# Nanobody variants against a Clostridium histidine kinase domain

The target is the sensor histidine kinase NatK-like C-terminal domain-containing protein from Clostridium.

Target sequence: MDNNDIESAEKYLKKITKSVESLNLKVNTGNPFADAVISEKYNICINKNIEFKCNVKIPPNFKIDPFDLCILLANALDNAIEASDKIAQKNMLKFIHIRTILNKSFIIFEIKNSILGYLSENNLTTSKDDASNHGLGLLIIKNTANKYLGTTYIETSENLFTLNIMLQT

Starting nanobody, numbered sequentially along the chain: QVQLQESGGGLVQAGGSLRLSCVASGRNTPDTIMVWFRQAPGKERKFVAAILRSFTYYAESVKGRFTISRDNAKNTVHLQMNSLKPEDTAVYYCHSFEFSKFERYWGKGTQVTVSS

Backbone model:
Amino acid sequence: MDNNDIESAEKYLKKITKSVESLNLKVNTGNPFADAVISEKYNICINKNIEFKCNVKIPPNFKIDPFDLCILLANALDNAIEASDKIAQKNMLKFIHIRTILNKSFIIFEIKNSILGYLSENNLTTSKDDASNHGLGLLIIKNTANKYLGTTYIETSENLFTLNIMLQT
Amino acid sequence: QVQLQESGGGLVQAGGSLRLSCVASGRNTPDTIMVWFRQAPGKERKFVAAILRSFTYYAESVKGRFTISRDNAKNTVHLQMNSLKPEDTAVYYCHSFEFSKFERYWGKGTQVTVSS
Repeated sequence: MDNNDIESAEKYLKKITKSVESLNLKVNTGNPFADAVISEKYNICINKNIEFKCNVKIPPNFKIDPFDLCILLANALDNAIEASDKIAQKNMLKFIHIRTILNKSFIIFEIKNSILGYLSENNLTTSKDDASNHGLGLLIIKNTANKYLGTTYIETSENLFTLNIMLQT
Repeated sequence: QVQLQESGGGLVQAGGSLRLSCVASGRNTPDTIMVWFRQAPGKERKFVAAILRSFTYYAESVKGRFTISRDNAKNTVHLQMNSLKPEDTAVYYCHSFEFSKFERYWGKGTQVTVSS
């Protein structure tokens, strides 16, 4: 068995492991609308070989319209999936981690994803096509956060993109 | 492409009932949230009720009076409106959001007028 056969077998075993985890995964955020969106985006991640972790808890007294919640989560996760799916480097792990950070006055949805590892001043604004796609999704997220007296902010590093969506409770 | 057509609006006296329907001409998947919004004259569109699979959610102002339901065989969503009040007067819009493909569609709306 040569190195290509070993690498193919390892990739196949990893896919089976993620499929078994998907069958046993229960997304239970406390909000059935969020659960449905996150579960569907997780299934897309499995098909695209993107590692996905979820630590989302939504308090039952959090007053957000389920439509706004679905829009927020679907846009944020689609942006993360699109960015991670662009990674062509075979040795680089594609991943998304979504979690909530809670305090008395705020909920923050933190979405981290892998990105291509080029960060230059020329690439900070992205290409025209990429900017158009991400710009529309990020604008929708920002406008939705503003309805809840919240905000968004983005952090980037060499291989990591982090979107934070802060909503007041 | 999905097209949405609302029906069942009209004029009704306070305390009366109406049943709105929204027929979808396209995909009806388990990943589609169906939403009723309403817009009173000079005001923003406001959320009324949503249904996703068997889960329902209602704006506080309509809880106990309105019921959202779905007939998947007919690709139709209903809003049963009971104990209607003059403040329920608005154009009611059906909205579909299929979140796996991020596809959204609006109906043209149906007028509901509740007289005192």

All structures and binding changes here are computed predictions, not experimental observations.

## 1. p.Leu52Ala

What does p.Leu52Ala do to binding?

Predicted binding falls sharply. The binder's Leu52, in CDR2, rests against target Phe33 and Ala36, while the alanine variant has no reliable pose. A methyl group is probably too short to cover this hydrophobic patch. The starting nanobody remains the parent sequence, the best design so far.

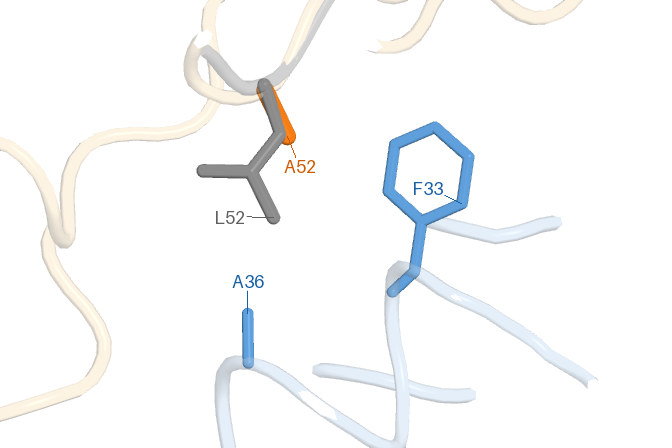
Position 52 with p.Leu52Ala overlaid on the parent pose near Phe33 and Ala36, with the old side chain gray, the new orange and target residues blue. The close-ups each come from a single predicted structure, whose polar contacts are dashed; the text goes by what most predictions agree on, which may be fewer bonds.

## 2. p.Thr29Ile and p.Phe99Leu

True or false: p.Thr29Ile with p.Phe99Leu would favor binding.

False; predicted binding is far weaker. The binder's Thr29, in CDR1, has no stable target contact. Its Phe99, in CDR3, touches target Ala36, Val37 and Glu40 and makes a backbone hydrogen bond to Lys41. The variant cannot be placed confidently, and neither substitution can be blamed individually.

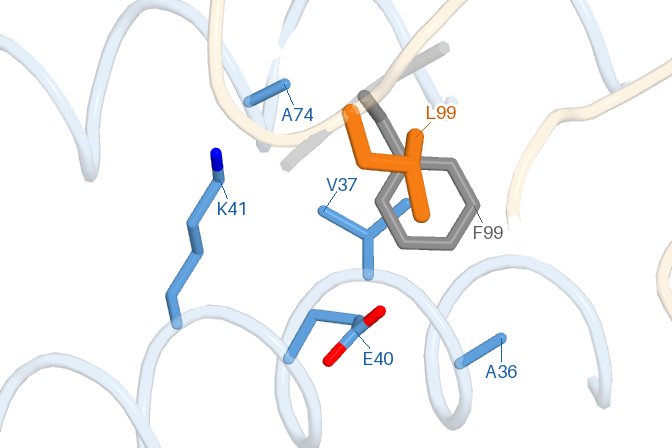
The p.Phe99Leu substitution near target Ala36, Val37, Glu40 and Lys41.

## 3. p.Phe102Thr

If we introduce p.Phe102Thr, should the binder improve?

Yes, improvement is expected. In CDR3, Phe102 lies against target Ile71, Ala74 and Asn75, whereas threonine hydrogen-bonds to target Lys41 and Asp78. A small hydroxyl-bearing residue seems to suit these charged neighbors. Binder Phe99 also gains contact with target Cys70, and binder Arg104 with Phe67, although binder Phe55 loses Phe33. This variant becomes the parent sequence.

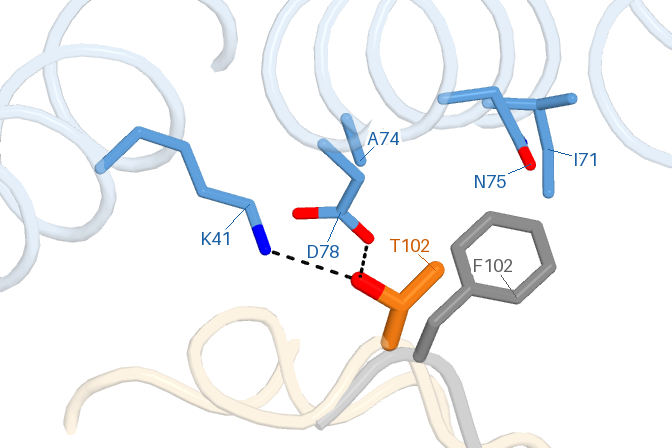
The p.Phe102Thr substitution among target Lys41, Ile71, Ala74, Asn75 and Asp78.

## 4. p.Lys101Ser

How does p.Lys101Ser affect binding?

It reduces predicted binding. Neither lysine nor serine at this CDR3 position touches the target consistently, so the contacts do not explain the decline.

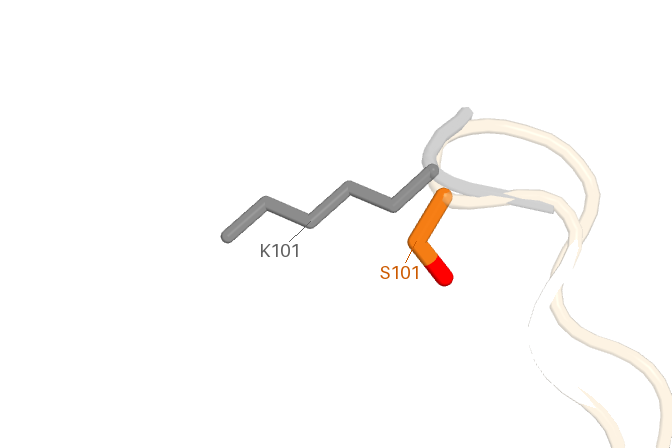
The p.Lys101Ser substitution, with no target residue close enough to draw.

## 5. p.Tyr57Phe

Is it true that p.Tyr57Phe would favor binding?

No, it is predicted to disfavor binding strongly. The binder's Tyr57, in CDR2, sits against target Phe33 and Pro66. Phenylalanine keeps the ring, yet the variant has no dependable pose. The missing hydroxyl presumably matters, although no hydrogen bond to the target is identified for it.

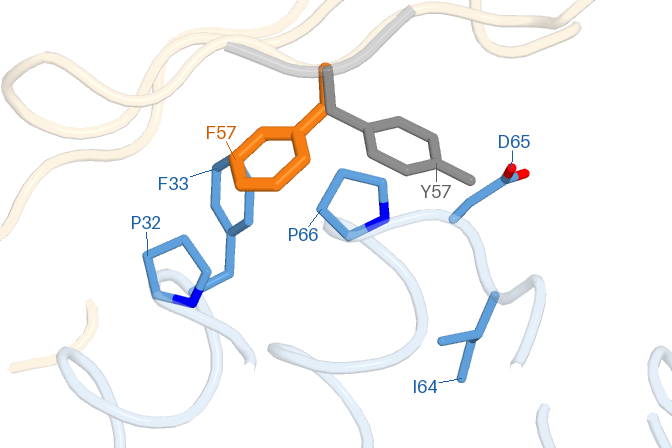
The p.Tyr57Phe variant overlaid on the parent pose near target Phe33, Asp65 and Pro66.

## 6. p.Ile33Leu and p.Phe99Leu

Should we expect p.Ile33Leu with p.Phe99Leu to improve the binder?

Yes, a large improvement is predicted. In CDR1, the binder's new Leu33 keeps target Phe33 and trades Pro66 for Cys70. Leu99 gives up Glu40 but retains target Ala36, Val37, Cys70 and the backbone bond to Lys41. Binder Ala50 now touches target Pro66, and binder Ser100 adds another backbone hydrogen bond to Lys41.

The leucines may fit the hydrophobic helix faces more snugly, but neither is tested alone. Leu99 also appears in variant 2, so its partner substitution or the parent sequence evidently matters. Both substitutions are carried forward.

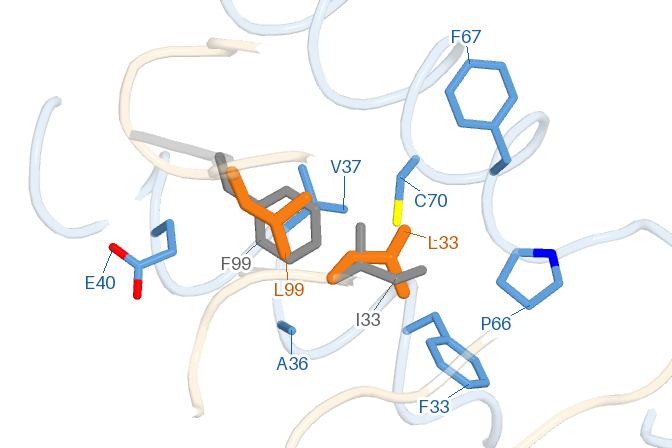
The p.Ile33Leu and p.Phe99Leu substitutions beside target Phe33, Ala36, Val37, Pro66 and Cys70.

## 7. p.Leu99Ser and p.Thr102Asn

What is the binding consequence of p.Leu99Ser with p.Thr102Asn?

Predicted binding is greatly reduced, and no convincing pose emerges. Serine removes the hydrophobic bulk that meets target Ala36, Val37 and Cys70. Asparagine may not reproduce threonine's hydrogen bonds to target Lys41 and Asp78. Either change could be responsible.

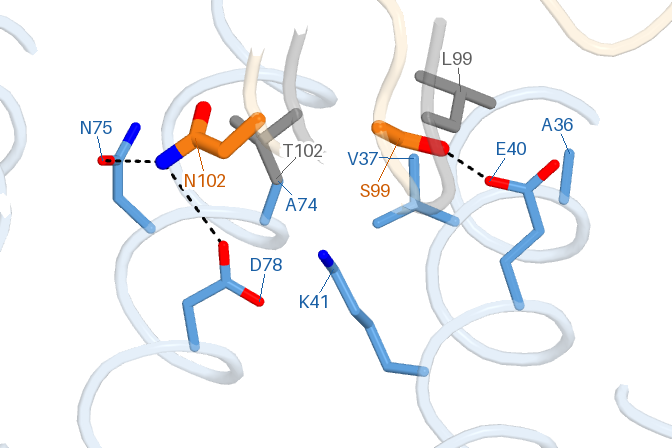
The p.Leu99Ser and p.Thr102Asn substitutions near target Ala36, Val37, Lys41 and Asp78.

## 8. p.Tyr57Phe

True or false: in the current parent sequence, p.Tyr57Phe would favor binding.

False; a steep decline is again predicted. The binder's Tyr57 now touches target Asp65 as well as Phe33 and Pro66, while phenylalanine leaves the pose uncertain. The same result in two backgrounds strengthens the case for the hydroxyl.

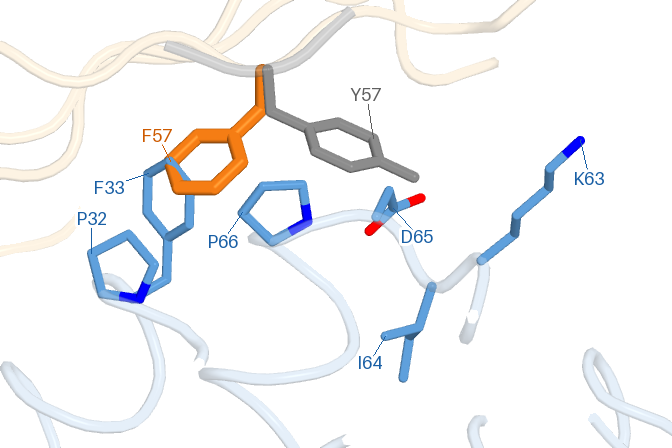
The p.Tyr57Phe variant overlaid on the current parent pose near target Phe33, Asp65 and Pro66.

## 9. p.Thr56Phe and p.Ser100Asp

Would introducing p.Thr56Phe and p.Ser100Asp improve the binder?

No, expect a large decline. Position 56, in CDR2, only grazes target Phe33 with either residue. In CDR3, Asp100 keeps serine's contact with target Glu40 and the backbone bond to Lys41, but brings a negative charge close to Glu40. Repulsion may contribute, despite a new salt bridge from binder Arg53 to Glu40, though the two substitutions are not separated.

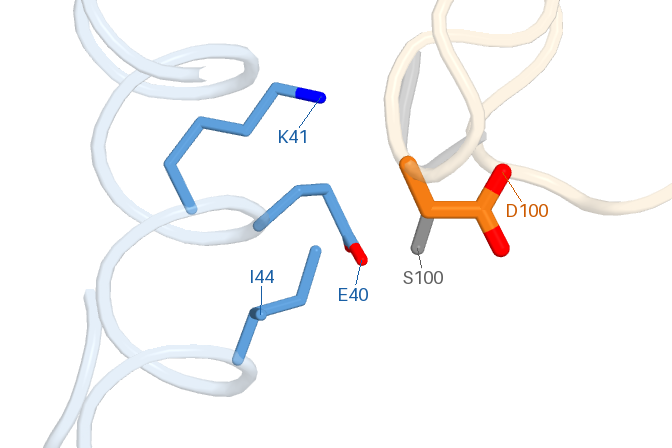
The p.Ser100Asp substitution beside target Glu40, Lys41 and Ile44.

## 10. p.Ala50Lys

What happens to binding with p.Ala50Lys?

It is predicted to weaken greatly. The binder's Ala50, in CDR2, lies against target Pro66, and the lysine variant finds no reliable pose. A long, charged side chain probably cannot fit this close, nonpolar contact.

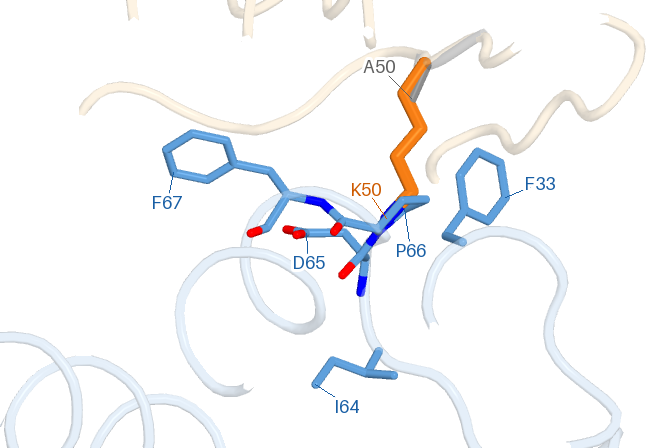
The p.Ala50Lys variant overlaid on the parent pose near target Phe33, Asp65, Pro66 and Phe67.

## 11. p.Leu99Asn

True or false: p.Leu99Asn would favor binding over the parent sequence.

False; modelled binding is much poorer, with no trustworthy pose. Asparagine is close to leucine in size but puts a polar amide where leucine meets target Ala36, Val37 and Cys70. This single substitution suggests that position 99 needs a hydrophobic side chain, consistent with variant 7.

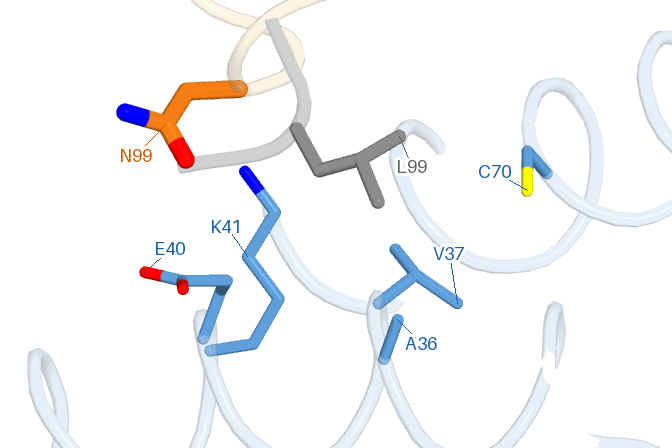
The p.Leu99Asn variant overlaid on the parent pose near target Ala36, Val37 and Cys70.

## 12. p.Phe55His

If we introduce p.Phe55His, should we expect a better binder?

Yes, improvement is predicted. In the parent's CDR2, Phe55 touches only target Pro32, while histidine reaches both Pro32 and Phe33. The smaller, more polar ring may settle more easily against this pair. This variant becomes the parent sequence.

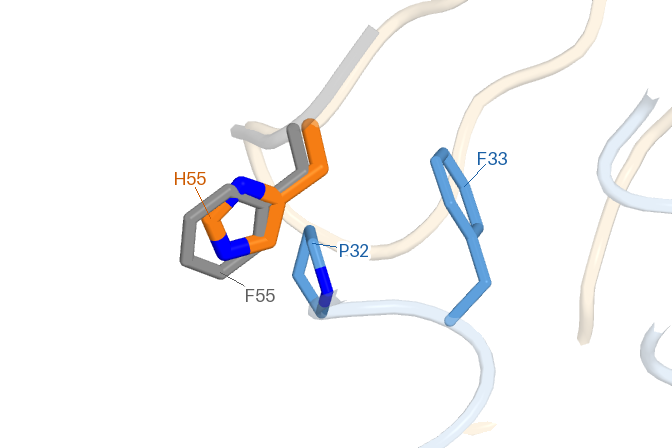
The p.Phe55His substitution beside target Pro32 and Phe33.

## 13. p.Thr56Ser and p.Ser100Asn

How does binding respond to p.Thr56Ser with p.Ser100Asn?

Predicted binding drops steeply, and the contacts do not show why. Ser56 still just brushes target Phe33, Asn100 keeps Glu40 and the backbone bond to Lys41, and binder Val35 gains target Phe67. Asparagine is neutral, so repulsion cannot explain both this result and variant 9. Both variants alter positions 56 and 100, and either site could be the sensitive one.

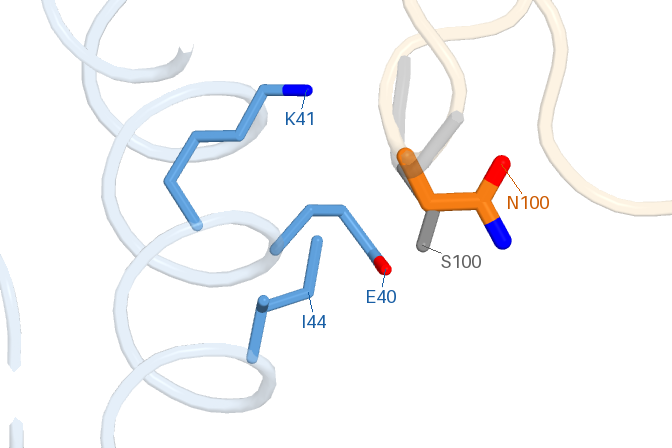
The p.Ser100Asn substitution beside target Glu40, Lys41 and Ile44.

## 14. p.Tyr57Ile

Is it true that p.Tyr57Ile would favor binding?

No, predicted binding is far weaker. The binder adopts a different pose, with Ile57 against target Pro32 and Phe33, whereas tyrosine spans Phe33, Asp65 and Pro66. As with phenylalanine, hydrophobicity alone seems unable to replace tyrosine.

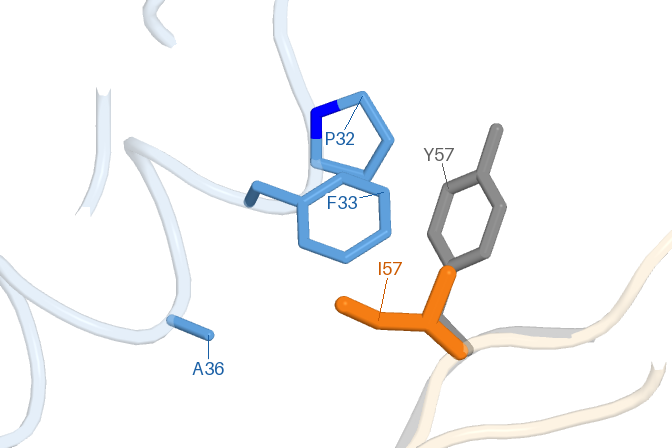
The p.Tyr57Ile substitution near target Pro32, Phe33 and Ala36, with the parent overlaid on the new pose.

## 15. p.His55Met

Should p.His55Met improve the binder?

No, a large decline is expected. The binder's His55 touches target Pro32 and Phe33, but the methionine variant cannot be placed reliably. Both phenylalanine and histidine support a pose, suggesting that a flat ring suits this site better than a flexible chain.

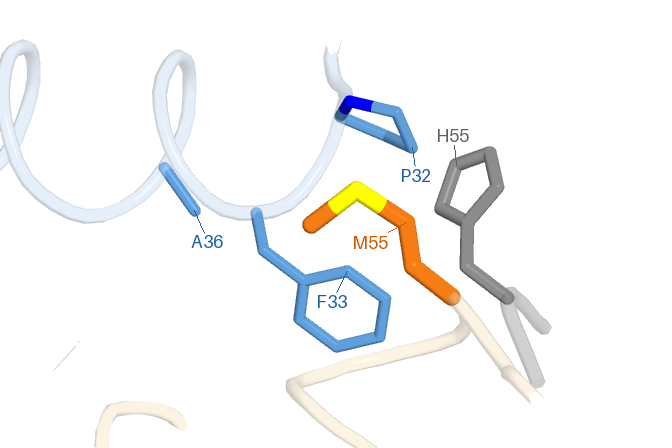
The p.His55Met substitution near target Pro32, Phe33 and Ala36.

## 16. p.Tyr57Pro and p.Ser100Gly

What do p.Tyr57Pro and p.Ser100Gly together do to binding?

Predicted binding is greatly reduced, leaving no credible pose. Proline removes the ring that meets target Phe33, Asp65 and Pro66 and constrains the backbone. Glycine may loosen CDR3 where Ser100 meets target Glu40 and Lys41. The result fits the other Tyr57 variants, but the two effects cannot be separated.

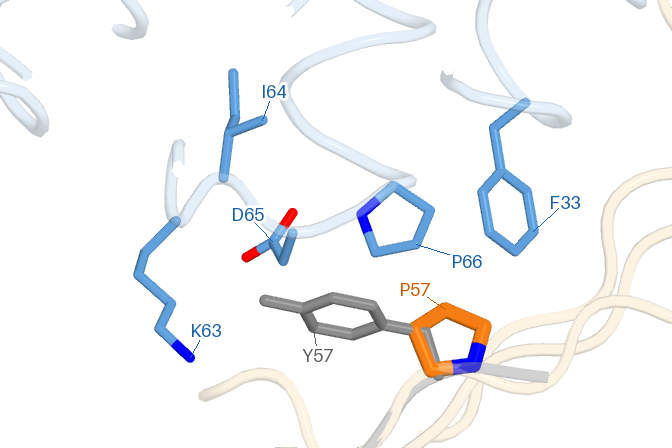
The p.Tyr57Pro substitution overlaid on the parent pose near target Phe33, Asp65 and Pro66.

## What does this target want from a binder?

The best design is variant 12, carrying p.Ile33Leu, p.Phe55His, p.Phe99Leu and p.Phe102Thr. It has a confidently modelled interface and far better predicted binding than the starting nanobody.

Final sequence: QVQLQESGGGLVQAGGSLRLSCVASGRNTPDTLMVWFRQAPGKERKFVAAILRSHTYYAESVKGRFTISRDNAKNTVHLQMNSLKPEDTAVYYCHSFELSKTERYWGKGTQVTVSS

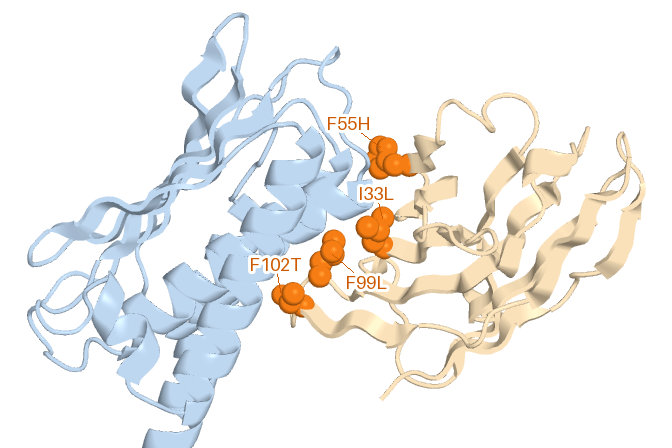
The final complex, with the target pale blue, the binder pale orange and the substituted side chains as orange spheres.

The predictions favor hydrophobic and aromatic cover around target Phe33 and Pro66: binder Leu33 and Leu52, a small Ala50, a ring at 55 (histidine over phenylalanine) and tyrosine at 57. They also favor a hydrophobic residue at 99 against target Ala36, Val37 and Cys70. Binder Phe37, Phe47, His95, Phe97 and Arg104 cover the target's surface from Asp65 to Ala74, though none is varied here.

At the polar edge, the predictions favor Thr102 hydrogen-bonding to target Lys41 and Asp78, with the backbones of binder residues 99 and 100 also bonding to Lys41.

They argue against shrinking binder Leu52, putting lysine at 50, methionine at 55 or a polar residue at 99, and replacing Tyr57, even with phenylalanine. Lys101 and the Thr56 and Ser100 pair are also best kept, although their contacts do not fully explain why.